Scientist: The target is orotate phosphoribosyltransferase from a Nitrospirota bacterium, an enzyme of pyrimidine biosynthesis. The site spans helices and loops, and the binder is a 94-residue minibinder.

The target sequence is MLSHPKYRRLLAELIADHLKGWDIQAVGGMEIGAIPIATAVADYVYDRTGGELRTFVVRKKPKDHGMKHAVEGAFESGDRVLVVDDVLTTGQATIDAITHARAAGLDVRHALVLVDRQEDGGRARVEALGVPLTSLLTLQDLKNLKGQPDP

The starting binder is SEVLEDVEEHMRSLFEVLLEILGAIVELSGGLPETVEEAREFGVGFVEHYKDAFEPYLRAEGVSPEEIERYRRFVQSLLDELKEFLEDLRDAFN

Predicted complex (target, then binder):
Amino acid sequence: MLSHPKYRRLLAELIADHLKGWDIQAVGGMEIGAIPIATAVADYVYDRTGGELRTFVVRKKPKDHGMKHAVEGAFESGDRVLVVDDVLTTGQATIDAITHARAAGLDVRHALVLVDRQEDGGRARVEALGVPLTSLLTLQDLKNLKGQPDP
Amino acid sequence: SEVLEDVEEHMRSLFEVLLEILGAIVELSGGLPETVEEAREFGVGFVEHYKDAFEPYLRAEGVSPEEIERYRRFVQSLLDELKEFLEDLRDAFN
Repeated sequence: MLSHPKYRRLLAELIADHLKGWDIQAVGGMEIGAIPIATAVADYVYDRTGGELRTFVVRKKPKDHGMKHAVEGAFESGDRVLVVDDVLTTGQATIDAITHARAAGLDVRHALVLVDRQEDGGRARVEALGVPLTSLLTLQDLKNLKGQPDP
Repeated sequence: SEVLEDVEEHMRSLFEVLLEILGAIVELSGGLPETVEEAREFGVGFVEHYKDAFEPYLRAEGVSPEEIERYRRFVQSLLDELKEFLEDLRDAFN
């Protein structure tokens, strides 16, 4: 009975491999979806290297003072940051997170989503901000796994 | 509370995506017991991670201890659904 490592590799390796080269000081994104992902990334970096990756959250409803007060957490001005989210559709949540992070003085180097559903052109809208977007899985990947790729 | 409902709704939505992924992996393997067990381990770890990450957030937002216990029961129901889903898939390949 043989395991099919390439299917399991899709989930575990994609997460692990994408963190290696990104020279990132902080990770965060739009509440609520970014919170578990930022935690996982920070824990992973600590477990692998002993390094402490700072985390931040962009709130949907800033409390008082414009966009720079929407960002909360242990970031420092000028930090090179990764913006994360779980599912990309329109891209609006990721765009908002990038915009608020930049307003707070963060240097947004990359964005990562767990799943890009490839709807409504969200990737293109995010990348138009000059931020590379990586997805761990796409809707096409899910279709390929089920053995029913579109012609 | 509104914040707890938002978290539960978000977790449900993401959990459905998780089941799609794990189901596809198990189906491609032809229901291999090793693959089903690996999917179970991954799925449990995923749900438990999200539980542990969201719980401090809920506390920081002022969610009561009684509602935290409700949240824990909600998470347990997701774990129960995952187990049943994978058992049904395994049985389908017997």

Colleague: Every structure and outcome here comes from prediction, with nothing measured. Each design makes substitutions in the incumbent, the best binder so far.

Scientist: What about Ile25Lys with Glu38Lys? Neither original residue touches the target steadily.

Colleague: The design scores level with the incumbent, which stays. Neither lysine finds a lasting partner, which may explain the indifference, although binder Glu41 now meets target Tyr7.

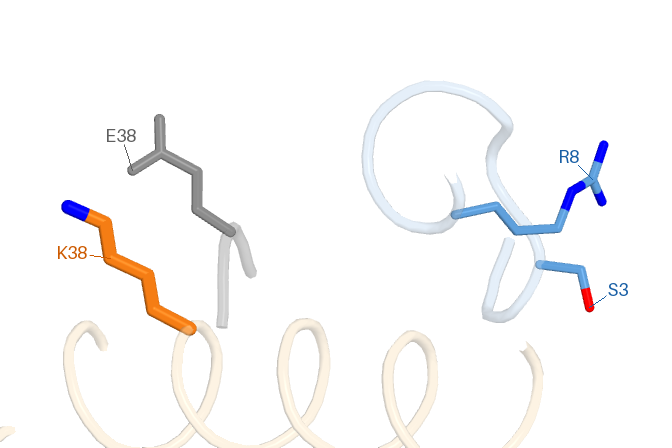
Glu38Lys near target Ser3 and Arg8, with the old side chain gray, the new one orange and target residues blue. Each close-up shows one of several predicted models, with close polar atoms joined by dashes; the discussion ignores those that don't recur across predictions.

Scientist: And His10Ala with Glu38Gln? In the first helix, His10 rests against target Gly33 and hydrogen-bonds to Asp86, while Glu38 has no regular partner.

Colleague: This is computed to be strongly unfavorable, and the binder cannot be placed reliably. Alanine cannot make histidine's hydrogen bond, the likelier cause, though the pair is not separated.

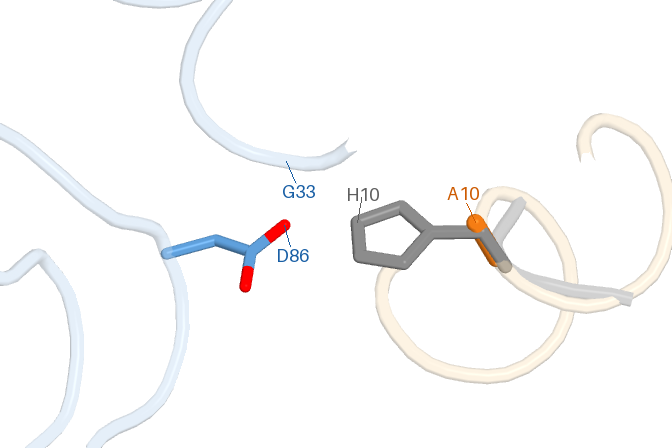
His10Ala, overlaid on the earlier design's pose, beside target Gly33 and Asp86.

Scientist: Take Val7Leu, Tyr57Ile and Glu61Asp. Val7 touches target Ile32. In the second helix, Tyr57 lies against target Ile35 and hydrogen-bonds to Glu31, and Glu61 forms a salt bridge with target Arg59.

Colleague: Together they score far below the incumbent, with no dependable binding arrangement. Isoleucine lacks the hydroxyl and aspartate has less reach, so both polar links may suffer.

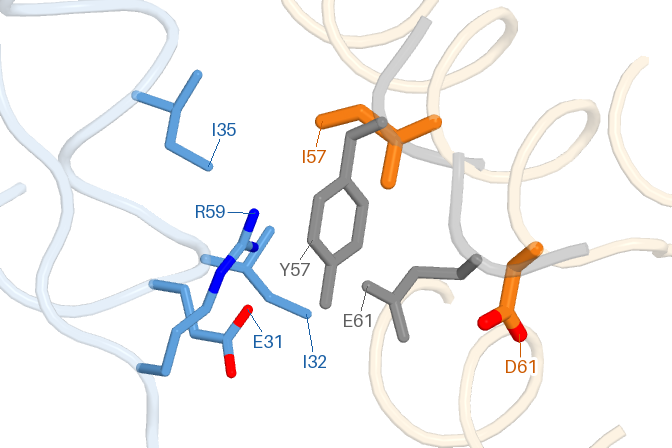
Tyr57Ile and Glu61Asp with target Glu31, Ile32, Ile35 and Arg59.

Scientist: How about Val7Ile, Glu34Leu and Phe54Tyr? Val7 meets target Ile32, Glu34 grazes target Met1, and Phe54 covers target Ile32 and Pro36.

Colleague: The computed effect is neutral, so the incumbent remains. Ile7 keeps its contact and Leu34 has no steady one. Tyr54 adds target Ile35 and a hydrogen bond to the Ile32 backbone, yet these bring no net gain.

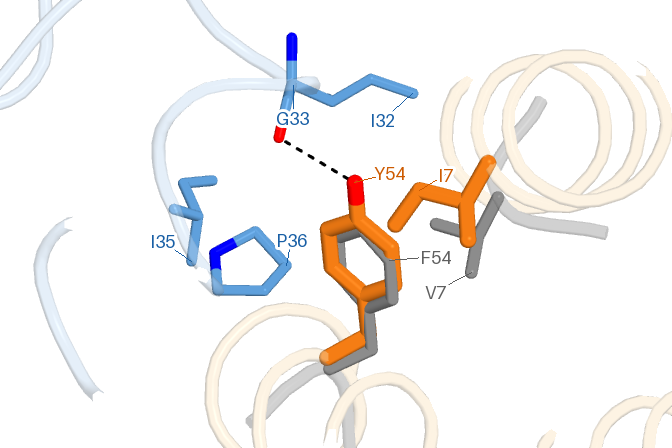
Phe54Tyr and Val7Ile around target Ile32, Gly33, Ile35 and Pro36.

Scientist: What if Val7Glu and Phe54His replace those same neighbors of target Ile32?

Colleague: That design scores far below the incumbent, and its position on the target is uncertain. A charge and a polar ring probably suit this hydrophobic patch poorly.

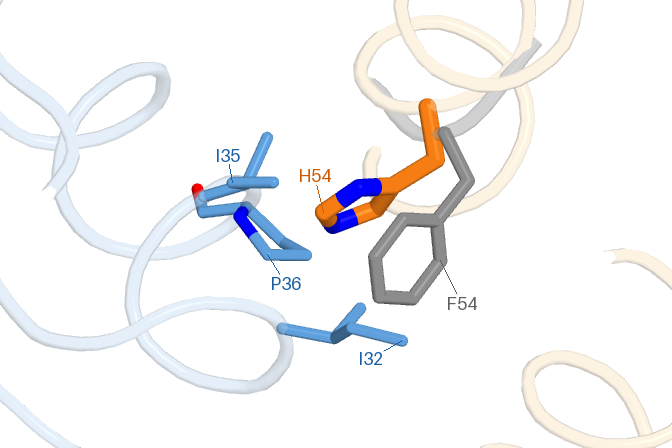
Phe54His, superimposed on the earlier design's pose, with target Ile32, Ile35 and Pro36.

Scientist: Consider Ile25Leu and Phe42Met, where neither original holds a steady contact.

Colleague: It scores about even, and neither is kept. Leu25 stays unengaged, while flexible Met42 reaches target Tyr7, apparently too small an addition to matter.

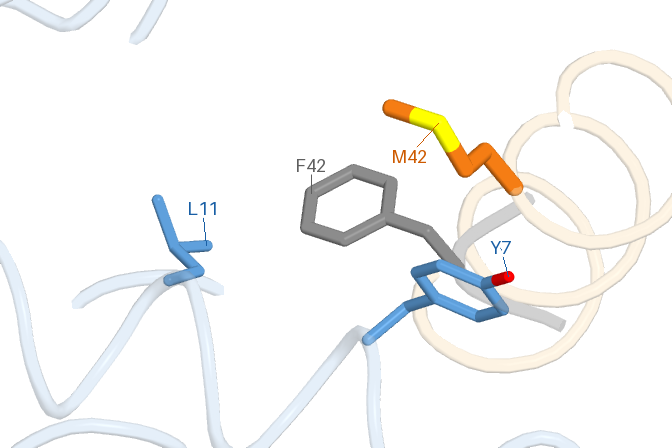
Phe42Met near target Tyr7 and Leu11.

Scientist: What of Ile25Glu, Glu38Ala and Phe54Leu? Only Phe54 has regular partners, target Ile32 and Pro36.

Colleague: The combination is computed to be strongly favorable and becomes the incumbent. Leu54 nestles against target Ile32, Ile35 and Pro36, Glu25 brushes target Leu145, and Ala38 has no lasting contact. Binder Tyr50 also gains a hydrogen bond to target Asp86. Leucine may let the helix seat better, but no substitution can claim the credit alone.

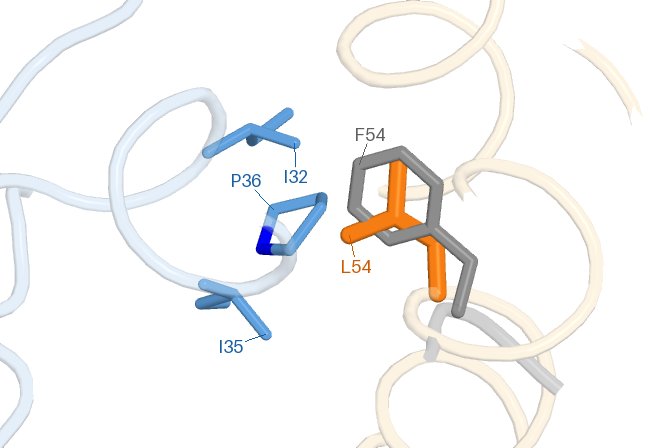
Phe54Leu against target Ile32, Ile35 and Pro36.

Scientist: Now Ile21Val, Thr35Val and Tyr50Arg. Ile21 touches target Leu137 and Leu142, Thr35 has no steady partner, and Tyr50 sits on target Pro36 while bonding to Asp86.

Colleague: This scores well below the incumbent, by a large margin. Arg50 keeps Pro36, forms a salt bridge with Asp86 and hydrogen-bonds to target Tyr7. However, Val21 loses Leu137, and binder His49 and Tyr57 lose packing against target Ala40 and Glu31, respectively. Poorer fit may outweigh the charge pairing.

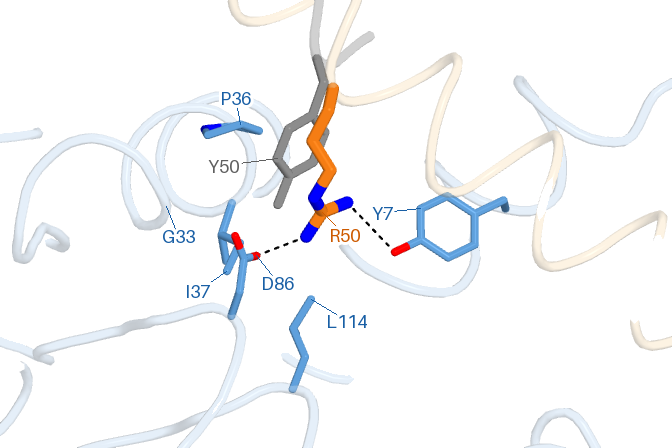
Tyr50Arg among target Tyr7, Pro36 and Asp86.

Scientist: And Glu20Gln with Phe46Tyr? Glu20 forms a salt bridge with target Arg117, and Phe46 leans on target Leu114.

Colleague: The pair is computed to be very unfavorable. Neutral Gln20 loses the bridge and only skims target Leu142, while Tyr46 hardly reaches Leu114. Binder Tyr50 also loses its bond to target Asp86. Either substitution could be responsible.

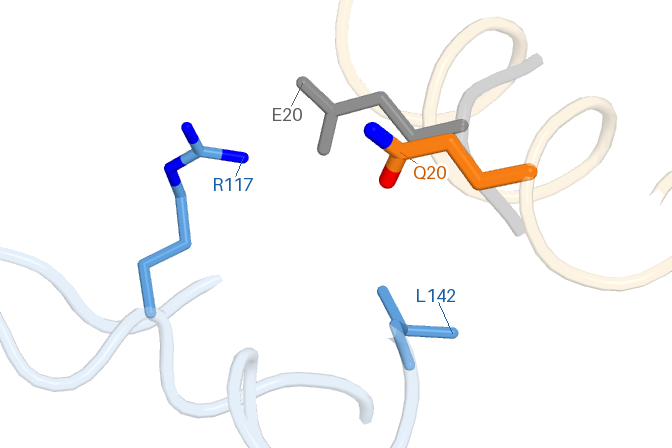
Glu20Gln with target Arg117 and Leu142.

Scientist: Suppose Glu20Gln comes with His10Lys and Leu54Val. Glu20 pairs with target Arg117, His10 contacts target Ile32, Gly33 and Asp86, and Leu54 covers target Ile32, Ile35 and Pro36.

Colleague: The result scores far below the incumbent, without a trustworthy placement. Lysine may not replace histidine's fit, valine may be too short, and the Arg117 pairing is forfeited again.

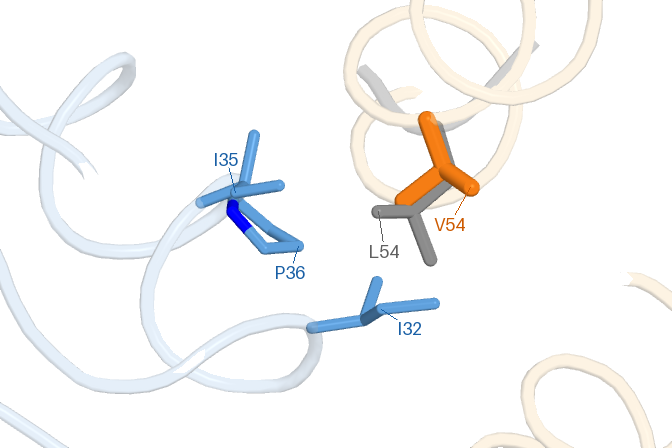
Leu54Val beside target Ile32, Ile35 and Pro36.

Scientist: How do Glu27Trp, Tyr50Phe and Leu54Phe fare? Glu27 just reaches target Lys146, Tyr50 engages target Pro36 and Asp86, and Leu54 occupies the Ile32 patch.

Colleague: They are computed to be highly unfavorable, and no convincing complex emerges. Phe50 lacks the hydroxyl for Asp86, and tryptophan removes an acid near Lys146. The starting binder accommodates Phe54, so that alone seems an incomplete explanation.

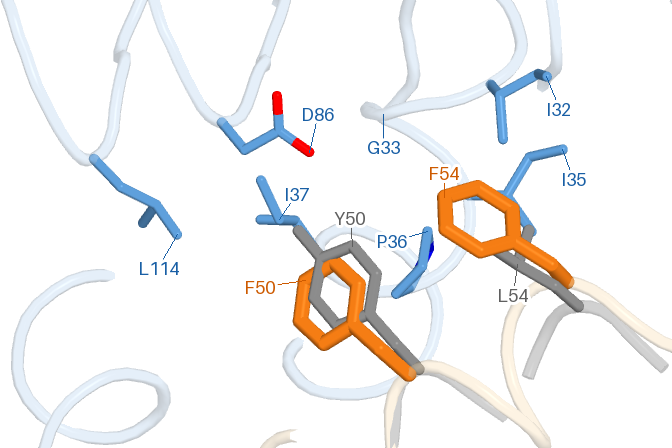
Tyr50Phe and Leu54Phe, laid over the earlier design's pose, with target Ile32, Pro36 and Asp86.

Scientist: What about Leu28Ala with His49Tyr? Leu28 touches target Leu145. His49 meets target Arg8, Pro36 and Ala40, hydrogen-bonding to the Pro36 backbone.

Colleague: This design scores above the incumbent and replaces it. Ala28 still touches Leu145. Tyr49 keeps histidine's contacts, extends to target His4 and Tyr7, and adds a hydrogen bond to the Ala40 backbone. Its longer reach plausibly helps, though Ala28 may contribute.

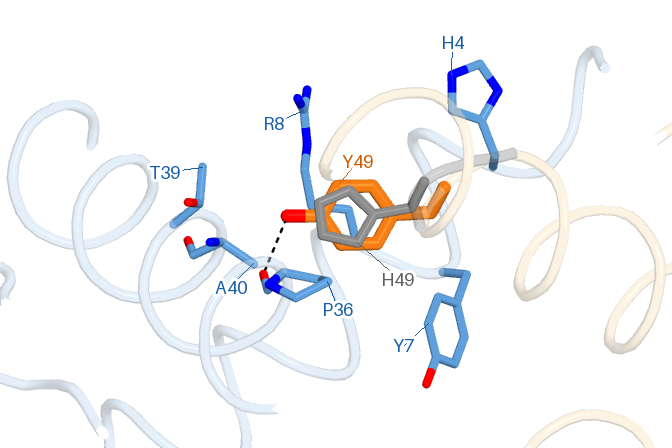
His49Tyr among target His4, Tyr7, Arg8, Pro36 and Ala40.

Scientist: Then Tyr49Phe and Tyr50Gln? Tyr49 bonds to the backbone of target Pro36 and Ala40, and Tyr50 to target Asp86.

Colleague: These score far below the incumbent. Both replacements still touch Pro36, and Phe49 picks up target Leu11 while losing His4 and Tyr7. All those hydrogen bonds vanish, suggesting that packing alone is insufficient here.

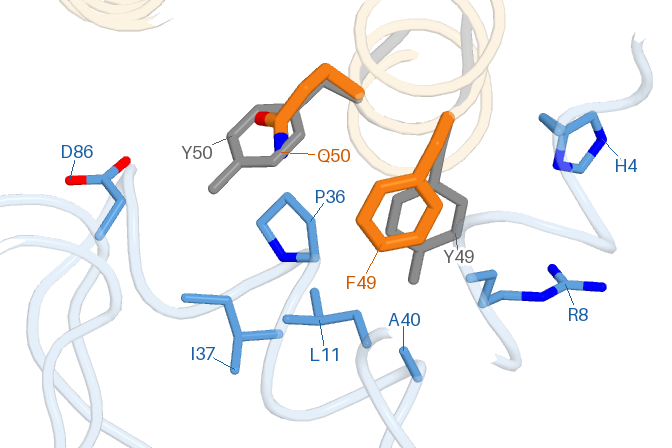
Tyr49Phe and Tyr50Gln with target Leu11, Pro36, Ala40 and Asp86.

Scientist: Take Val17Thr with Lys51Met. Val17 rests on target Val87 and Val115, while Lys51 has no stable contact.

Colleague: The change is computed to be favorable, and both substitutions carry forward. Threonine, shaped much like valine, preserves the packing and adds a hydrogen bond to target Arg117. That is the likelier benefit, since Met51 remains unengaged.

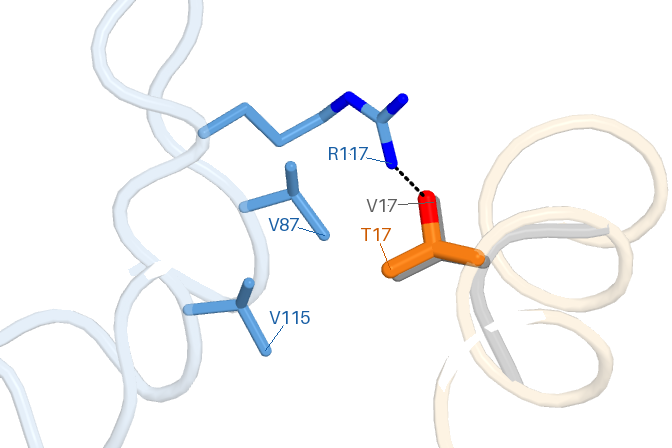
Val17Thr with target Val87, Val115 and Arg117.

Scientist: And Ile21Val with Asp52Glu? Ile21 meets target Leu137 and Leu142. Asp52 touches target Leu2 and hydrogen-bonds to the Ser3 backbone.

Colleague: The design scores on a par with the incumbent, which stands. Val21 keeps both leucines this time, so valine can evidently fit. Glu52 loses aspartate's contacts, which appear dispensable.

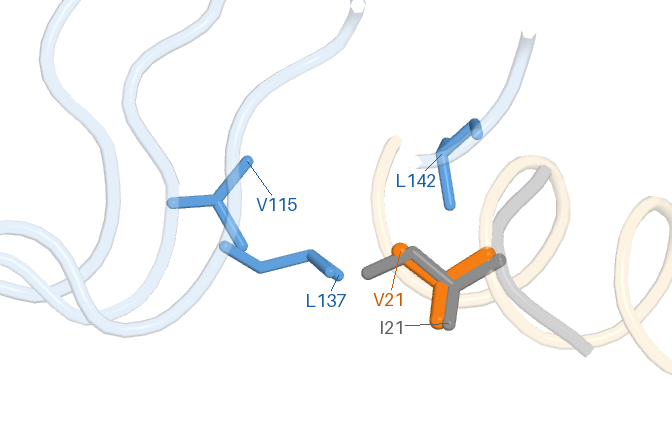
Ile21Val near target Val115, Leu137 and Leu142.

Scientist: What about Thr17Val, Ala28Arg and Tyr49Phe? Thr17 contacts target Val87, Val115 and Arg117, Ala28 touches target Leu145, and Tyr49 bonds to the target backbone at Pro36 and Ala40.

Colleague: The set is computed to be strongly unfavorable. Val17 retains only Val87, Arg28 leaves Leu145, and Phe49 keeps its packing without the hydrogen bonds. Binder Glu27 also loses a salt bridge to target Lys146. The missing hydroxyls probably matter, though arginine may share the blame.

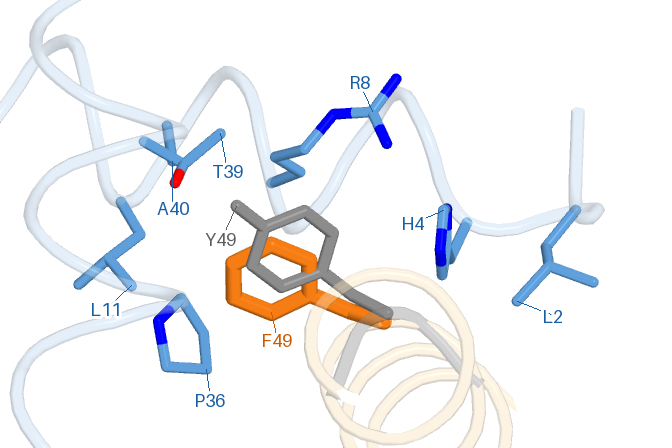
Tyr49Phe beside target Arg8, Pro36 and Ala40.

Scientist: Which design is best overall?

Colleague: The one carrying Val17Thr, Ile25Glu, Leu28Ala, Glu38Ala, His49Tyr, Lys51Met and Phe54Leu. It scores far above the start, with a confidently predicted interface.

Its sequence is SEVLEDVEEHMRSLFETLLEILGAEVEASGGLPETVEAAREFGVGFVEYYMDALEPYLRAEGVSPEEIERYRRFVQSLLDELKEFLEDLRDAFN

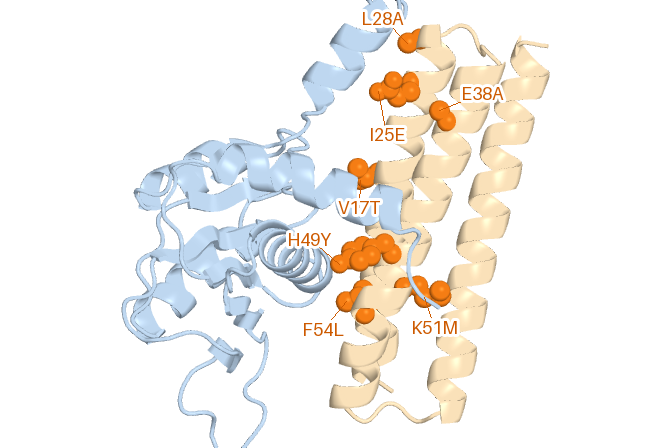
The final complex, with the target pale blue, the binder pale orange and side chains that differ from the start as orange spheres.

Scientist: So what does this target want from a binder?

Colleague: The predictions favor hydrophobic packing with well-placed polar groups, though substitutions come in sets and individual roles are inferred. On the binder, they favor valine or isoleucine at 7 and leucine at 54 for the target's Ile32 patch, Phe46 for target Leu114, a branched hydrophobe at 21 for target Leu137 and Leu142, and compact Ala28 by target Leu145.

Among polar contacts, they favor binder His10 and Tyr50 for target Asp86, Thr17 and Glu20 for target Arg117, Tyr49 for the target backbone at Pro36 and Ala40, and Tyr57 and Glu61 for target Glu31 and Arg59. They argue against stripping those hydroxyls, replacing His10, neutralizing Glu20, putting arginine at 28 or 50, or burying a charge beside target Ile32.